Target, Regulator of RpoS from Flavobacterium: MKFNNVFVVDDDKIHHFIIRKLLESNDIAIEPVFFENGLDAINDLKEKINNGDILPDLILLDINMPVLDGWQFLEEYIGLRIKTTQQIVIHIISSSDSRIDIERAESYKDIVGNYFVKPMTSDAIKSIFLS

Starting binder, a nanobody (VHH): EVQLLESGGGEVQPGGSLRLSCAASGFTFSSNKMHWYRQAPGKQREWVSTIDTGGDTDYASSVKGRFTISRDNAKNTLYLQMSSLRAEDTAVYYCAKYDIDRRIGRVIWYWGQGTLVTVKP

Predicted structure:
């Protein structure tokens, strides 16, 4: 199993459903933890780091979210990563309309792996989980 | 095969000027947005400037008014004219483009090897 502990951080519950169905249809036996905003996700990471708990090894991160958006999440995460030796792969998942976001995301390449433009497809899921 | 080859880097005094070039091949240059990025020692790569297919330009606030991006579609060449150079402009400068893989939506970046610009303190 390439990944064991997966966070999906996206305010769109339809996207959560799609990810779950794509994992099932590709026989990927992983149940992601779903967050509807970046704040809940970053607070969960802070608690896990403080408690010495196991962190996710993959985060699928949306950019446009209420409360704390994906860029703010990345900035918070930069401050957290120095507090742990556990490695987290982060992929950005965003709508196809955001070329400025694609260019901005490149400045985070030290912590962001890939940028995927929505909608998420079966082939995209295979490329992430099964490569 | 996409190839991007930067040239024109060198040493310059503060306040000086340099012109960078990027020779492009392996794709339809006139149909692609083109970008300049730079990476200073010990820092993350940062966006500098973009020129679209229609010639519209955009710049990072740190270089606006001092740098000019341009393109020559007949020569498949991207340019960056740099003036009023400062010590903080010292970096390896990269020509870049990206495509979106239509099958999976993944953004794929193509980079040149870079050309070093050193602004003496």
């Amino acid at each position: 199993m390439k990944f064991n502990n997966v966070f999906v951080v996206d305010d769109d519950k339809i996207h959560h459903f799609i990810i779950r169905k794509l994992l099932e249809s590709n026989d990927i036996a992983i149940e992601p933890v779903f967050f509807e905003n970046g704040l809940d996700a970053i607070n969960d990471l802070k608690e896990k780091i403080n408690n010495g708990d196991i962190l996710p090894d993959l985060i699928l991160l949306d950019i446009n979210m209420p409360v704390l958006d994906g860029w703010q999440f990345l900035e918070e995460y930069i401050g957290l990563r120095i507090k742990t030796t556990q490695q987290i792969v982060i992929h950005i998942i965003s709508s196809s309309d955001s070329r400025i976001d694609i260019e901005r995301a490149e400045s985070y390449k030290d912590i962001v792996g890939n940028y995927f433009v929505k909608p998420m497809t079966s082939d995209a899921i295979k490329s992430i989980f099964l490569s | 095969e996409v190839q991007l080859l930067e040239s024109g880097g060198g040493e310059v005094q503060p306040g000086g000027s340099l012109r960078l070039s990027c020779a492009a091949s392996g794709f339809t240059f006139s149909s692609n947005k083109m970008h300049w990025y730079r990476q200073a020692p010990g820092k993350q790569r940062e966006w500098v400037s973009t020129i679209d297919t229609g010639g519209d330009t955009d710049y990072a606030s740190s270089v606006k008014g001092r740098f000019t991006i341009s393109r020559d579609n007949a020569k498949n060449t991207l340019y960056l004219q740099m003036s009023s150079l400062r010590a903080e402009d010292t970096a390896v400068y990269y020509c870049a483009k990206y495509d979106i893989d239509r099958r999976i939506g993944r953004v794929i970046w193509y980079w040149g090897q870079g050309t070093l610009v050193t602004v003496k303190p």

All structures and binding outcomes here came from computation, and none was measured. Residues are numbered sequentially along each chain, not by an antibody scheme.

The site on the target comprised a helix carrying R99, I102, E103 and E106, a strand from N114 to V117, and another helix carrying D123 and A124. The binder's CDR3 ran along the strand, its G105 and V107 forming backbone hydrogen bonds with target V117 and Y115. Binder H35, Y37, Y98, W109 and W111 lay against the first helix, while binder R103 and I104 reached the second.

## Design 1: R106L

R106L was expected to help, and it was carried forward. Both arginine and leucine at this CDR3 position rested on target N114 and F116. The partners were the same, so the gain may have come from a compact, nonpolar side chain suiting the phenylalanine ring better than a long, charged one.

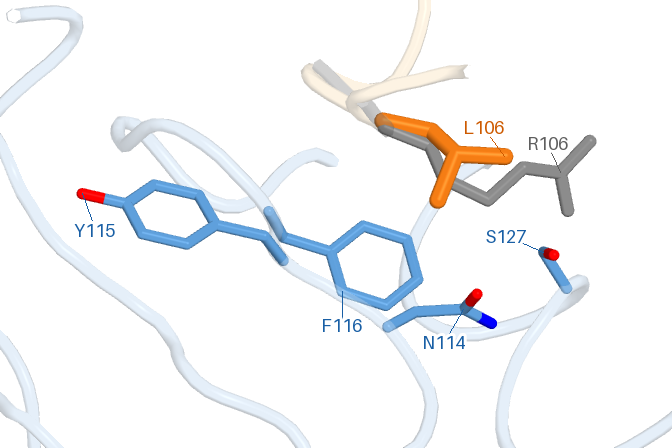
R106L, with the old side chain in gray, the new one in orange, and target N114, Y115, F116 and S127 in blue. Each close-up shows one of several predicted models, with close polar atoms joined by dashes; only those that persist from model to model count as bonds in the text.

## Design 2: R103K+L106Y

R103K+L106Y was expected to hurt badly relative to design 1. Binder R103 had formed a salt bridge with target D123 and a backbone hydrogen bond to T121, while binder L106 had lain on the strand. The variant could not be placed reliably, leaving no contacts to show which mutation was responsible.

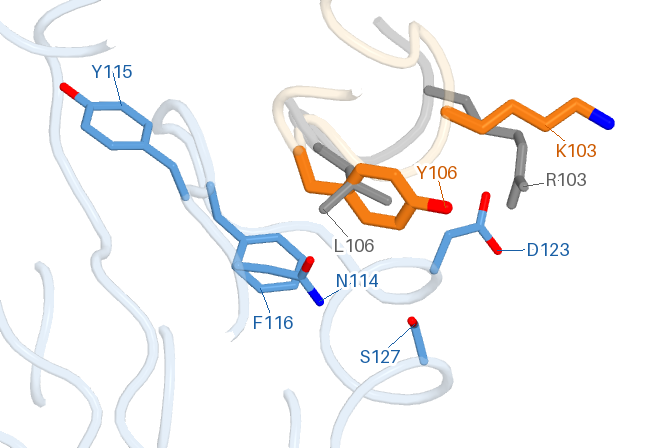
R103K+L106Y near target N114, F116 and D123.

## Design 3: H35Y+T50S+L106I

H35Y+T50S+L106I was expected to help and became the best design so far. In CDR1, Y35 kept histidine's hydrogen bond to target E103 and also packed against it. In CDR2, S50 gave up threonine's bond to that glutamate. Binder I106 stayed on target N114 and F116.

Elsewhere, binder K33 gained a salt bridge with target E103 and contact with R99, binder Y37 gained packing on target E106, and binder W109 lost contact with target E103. No single mutation could be credited from this comparison.

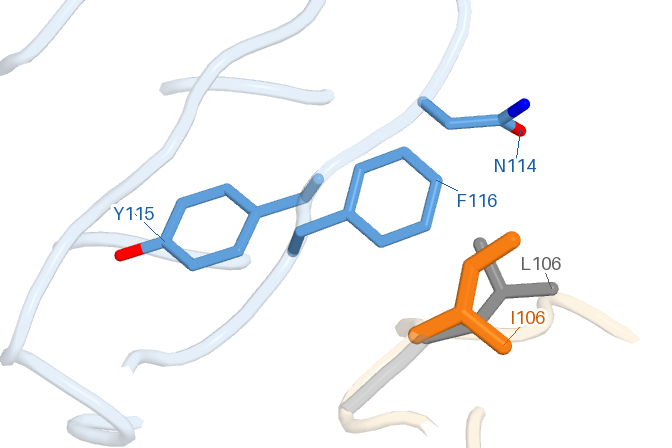
L106I beside target N114, Y115 and F116.

## Design 4: Y98S+R103N

Compared with design 3, Y98S+R103N was expected to hurt. In CDR3, the ring of Y98 had covered target I102, whereas serine hydrogen-bonded to target R99. Binder N103 only grazed target T121 and D123, without arginine's salt bridge. Losing either the nonpolar cover or the charge pair could have mattered.

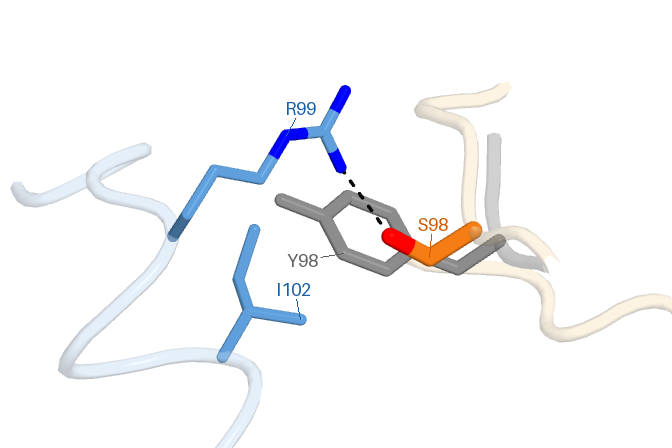
Y98S with target R99 and I102.

## Design 5: S50T

Restoring threonine with S50T was expected to hurt, so serine stayed. Serine had made no consistent target contact, and threonine merely brushed target E103. This isolated a preference for the smaller residue, though the contacts did not explain it.

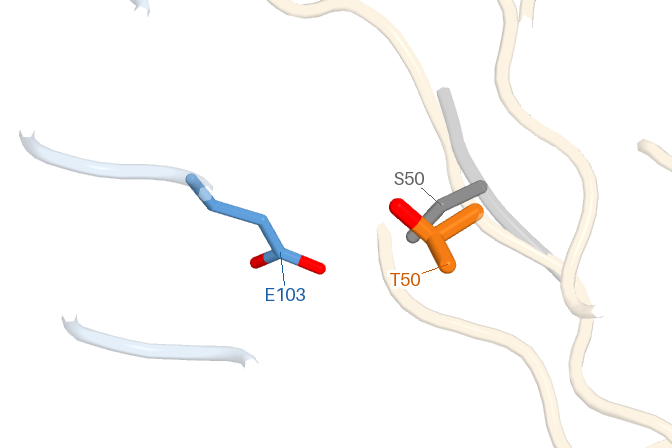
S50T next to target E103.

## Design 6: Y35Q+V107W+W109Y

Y35Q+V107W+W109Y was expected to hurt severely, and no dependable bound structure emerged. Binder Y35 had bonded to target E103, binder V107 had sat against target I102 and Y115, and binder W109 had spanned target I102 and E106. Tryptophan may have been too bulky for valine's place, but the three effects could not be separated.

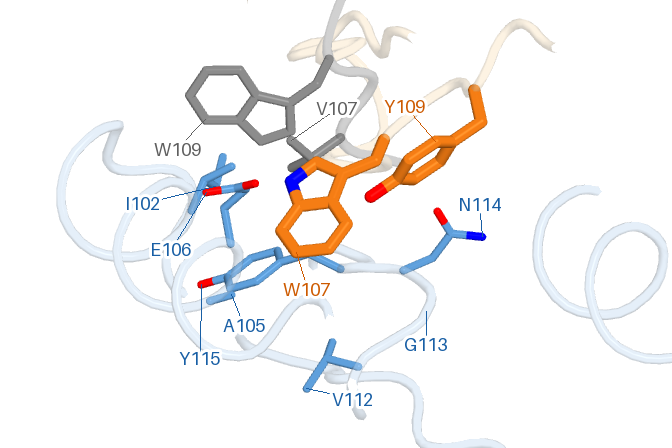
V107W+W109Y among target I102, E106, N114 and Y115.

## Design 7: K33Q+G105L+W109N

Together, K33Q+G105L+W109N were expected to hurt greatly, and the binder's position became uncertain. The mutations removed the charge that paired with target E103 and the ring that covered target I102 and E106. They also added a side chain where the binder's backbone met target V117. Any of these could have contributed.

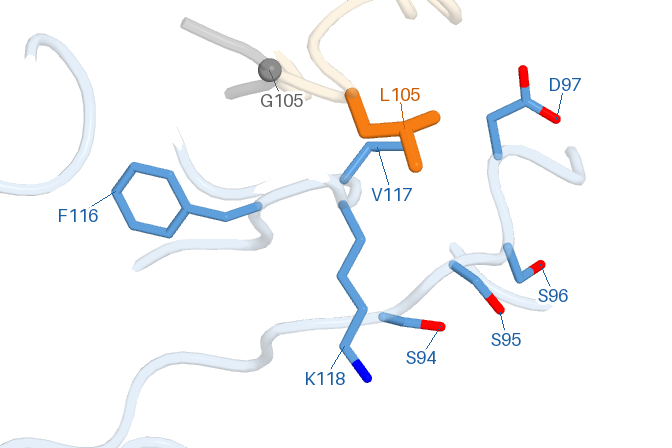
G105L, laid onto the earlier design's pose, near target S95, D97, F116 and V117.

## Design 8: Y35H+R103V+I104T

Y35H+R103V+I104T was expected to hurt. Binder H35 lay against target R99 instead of bonding to E103, and binder K33 lost its salt bridge to that glutamate. Binder V103 touched target D123 and made a backbone hydrogen bond to T121, but offered no charge. Binder T104 kept isoleucine's partners, target D123 and A124. Poorer pairing with the target's acidic residues was a plausible cause.

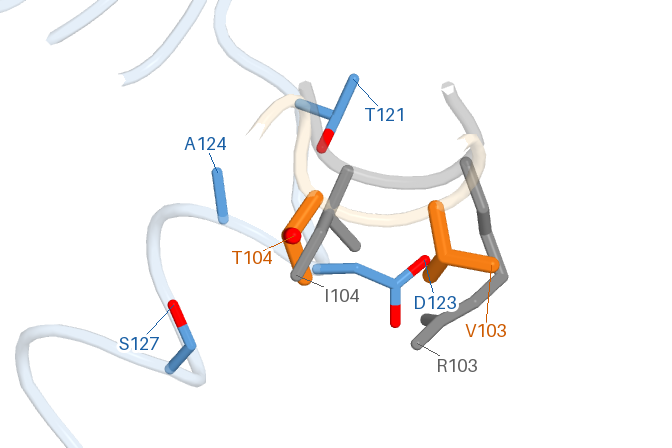
R103V+I104T with target T121, D123, A124 and S127.

## Design 9: I106P

On its own, I106P was expected to hurt badly. Isoleucine had rested on target N114 and F116, while the proline variant gave no trustworthy complex. Proline restricts the backbone, so it probably distorted the stretch where its neighbours, binder G105 and V107, paired with the target strand.

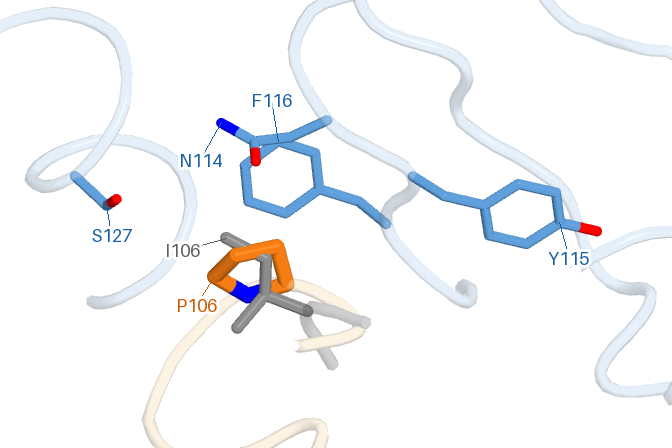
I106P beside target N114, Y115, F116 and S127.

## Design 10: R103W+G105K

The pair R103W+G105K was expected to hurt. Tryptophan gave up the salt bridge with target D123 and only skimmed T121. Binder K105 kept the backbone bond to target V117 and added packing there, showing that a side chain could fit. The lost charge pair seemed the likelier cause, though it was not isolated.

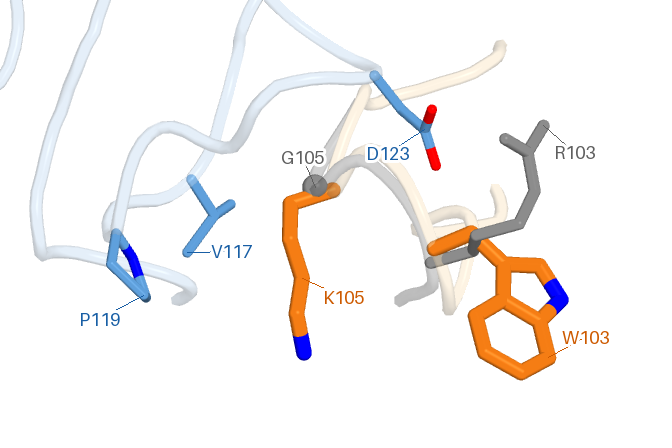
R103W+G105K near target V117, P119 and D123.

## Design 11: Y35W

Enlarging the ring with Y35W was expected to hurt. Like tyrosine, tryptophan packed against target E103 and hydrogen-bonded to it, so the contacts did not account for the difference. The larger ring may simply have fitted less well.

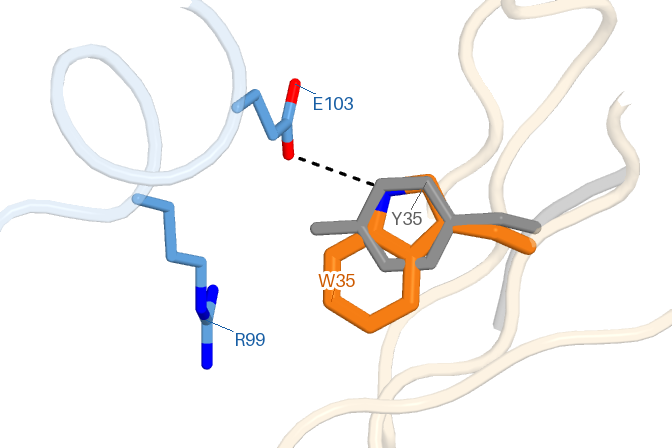
Y35W with target R99 and E103.

## Design 12: K33D+V107W

K33D+V107W was expected to hurt severely and yielded no reliable binding geometry. Aspartate put a negative charge where lysine had paired with target E103, and tryptophan added bulk against target I102 and Y115. Designs 6 and 12 shared V107W and fared similarly, which suggested crowding without proving it.

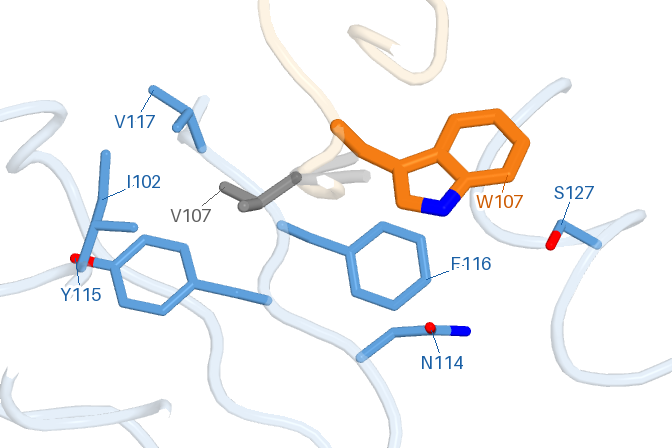
V107W among target I102, N114, Y115, F116 and V117.

## Design 13: Y35H+W109H

Against design 3, Y35H+W109H was expected to hurt greatly. No credible placement remained from which to read new contacts. Y35H had still allowed a complex in design 8, so suspicion fell on W109H, whose smaller, more polar ring would cover less of target I102 and E106.

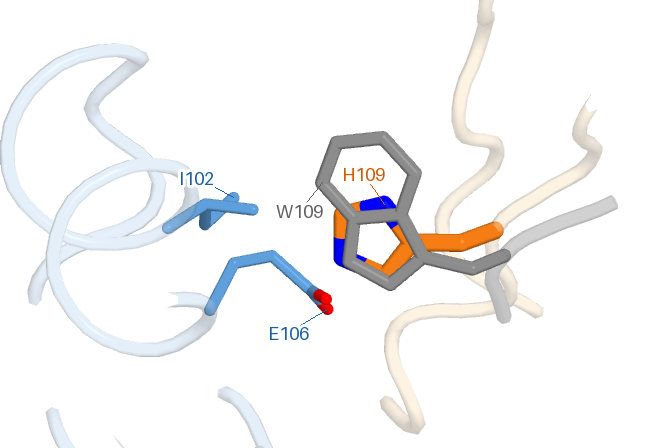
W109H next to target I102 and E106.

## Design 14: K33A+I106L

K33A+I106L was expected to help, replacing design 3 as the best design so far. In CDR1, K33 had paired with target E103 but also pressed against the positively charged target R99. Alanine made only faint contact with R99, and relief from repulsion may have outweighed the lost salt bridge. Binder L106 kept isoleucine's contacts with target N114 and F116, and could also have contributed.

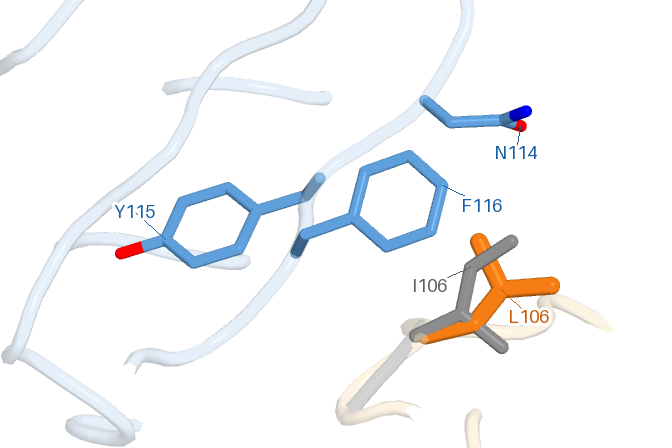
I106L beside target N114, Y115 and F116.

## Design 15: W109S

Made on design 14, W109S was expected to hurt badly. Tryptophan had covered target I102 and E106 and hydrogen-bonded to the latter, whereas serine held no lasting contact. The hydrogen bonds from binder Y35 to target E103 and from binder Q44 to target D110 also disappeared. This single mutation suggested that the large ring anchored the surrounding interface.

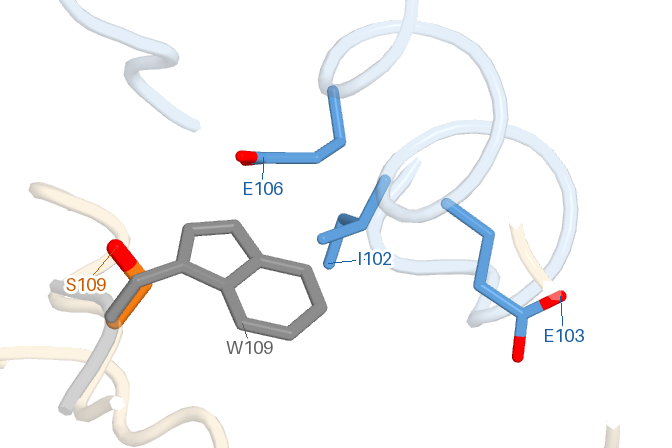
W109S with target I102, E103 and E106.

## Design 16: Y35H

Y35H alone was expected to make little difference, and tyrosine was retained. Both rings lay against target R99 and E103 and hydrogen-bonded to E103. Binder S50 gained a bond to target E103 and binder D58 a salt bridge with target R99, without clear benefit. In this background, either ring appeared adequate.

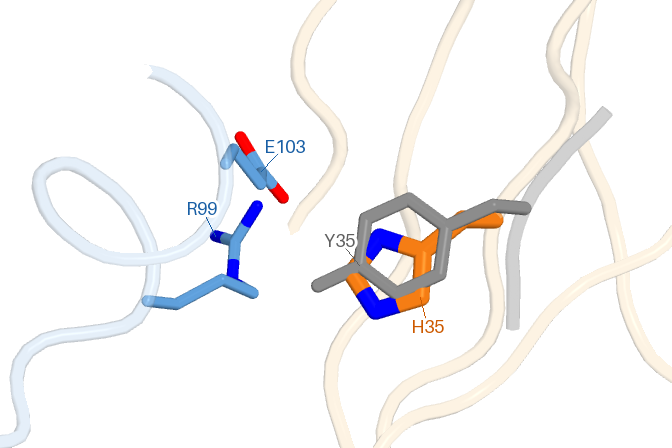
Y35H near target R99 and E103.

## Design 17: I104L+L106V

I104L+L106V was expected neither to help nor to hurt appreciably, so design 14 stood. Binder L104 kept contact with target D123 but not A124, and binder V106 still rested on target N114 and F116. Binder R102 lost a salt bridge with target D97. Both positions seemed to tolerate aliphatic exchanges, although opposing effects could have cancelled.

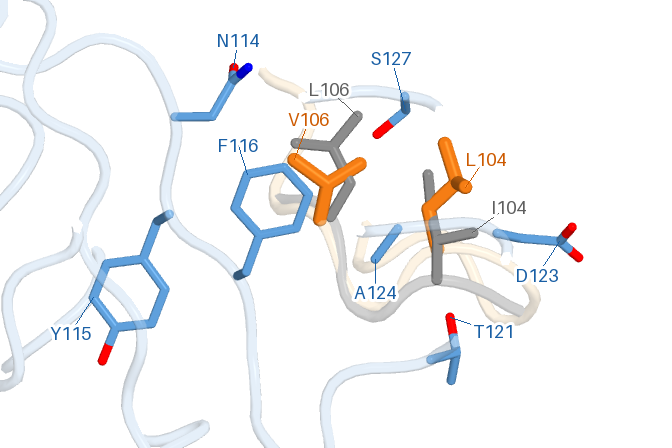
I104L+L106V among target N114, F116, D123 and A124.

## Design 18: S50R+Y98A

S50R+Y98A was expected to hurt and was not kept. Serine had hydrogen-bonded to target R99. Arginine packed against target R99 and E103 and formed a salt bridge with E103, but brought its positive charge close to R99. Meanwhile, alanine scarcely reached target I102, where tyrosine had covered both R99 and I102. Repulsion, lost packing or both could have been responsible.

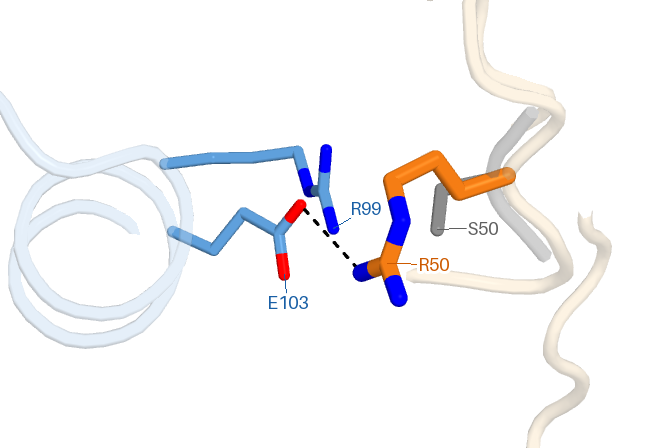
S50R with target R99 and E103.

## The best design overall

Design 14 had this sequence: EVQLLESGGGEVQPGGSLRLSCAASGFTFSSNAMYWYRQAPGKQREWVSSIDTGGDTDYASSVKGRFTISRDNAKNTLYLQMSSLRAEDTAVYYCAKYDIDRRIGLVIWYWGQGTLVTVKP

It differed from the start by K33A+H35Y+T50S+R106L, which together were expected to help binding greatly. Its interface was predicted with moderate confidence.

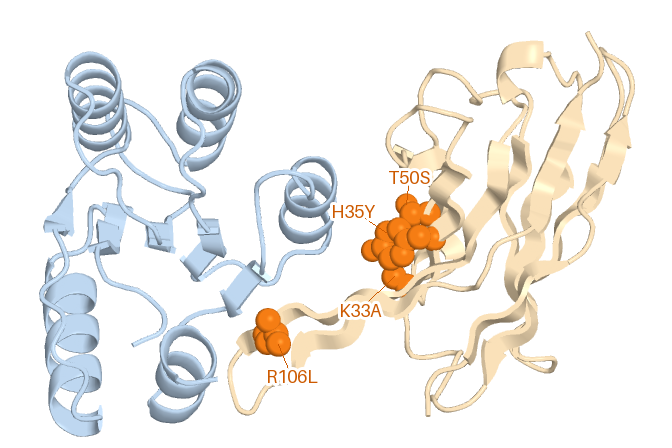
The whole final complex, with the target in pale blue, the binder in pale orange and the side chains changed by K33A+H35Y+T50S+R106L as orange spheres.

## What this target wanted from a binder

The predictions favored a CDR3 paired with the target strand through the backbones of binder G105 and V107. Between them, position 106 suited an aliphatic side chain on target N114 and F116, with leucine preferred to arginine and proline strongly disfavored. Designs with tryptophan at 107 also fared very poorly, though always alongside other mutations.

Against the first helix, the clearest preference was for binder W109, combining a broad ring over target I102 with a hydrogen bond to target E106. Binder position 35 suited tyrosine or, in the final background, histidine bonding to target E103, but tryptophan did worse. The favored design had small, uncharged residues at binder 33 and 50, suggesting that positive charge near target R99 was best avoided.

The predictions also favored keeping the aromatic binder Y98 on target I102, and binder R103 with an aliphatic residue at 104 against target D123, although the evidence for these positions came only from combined mutations.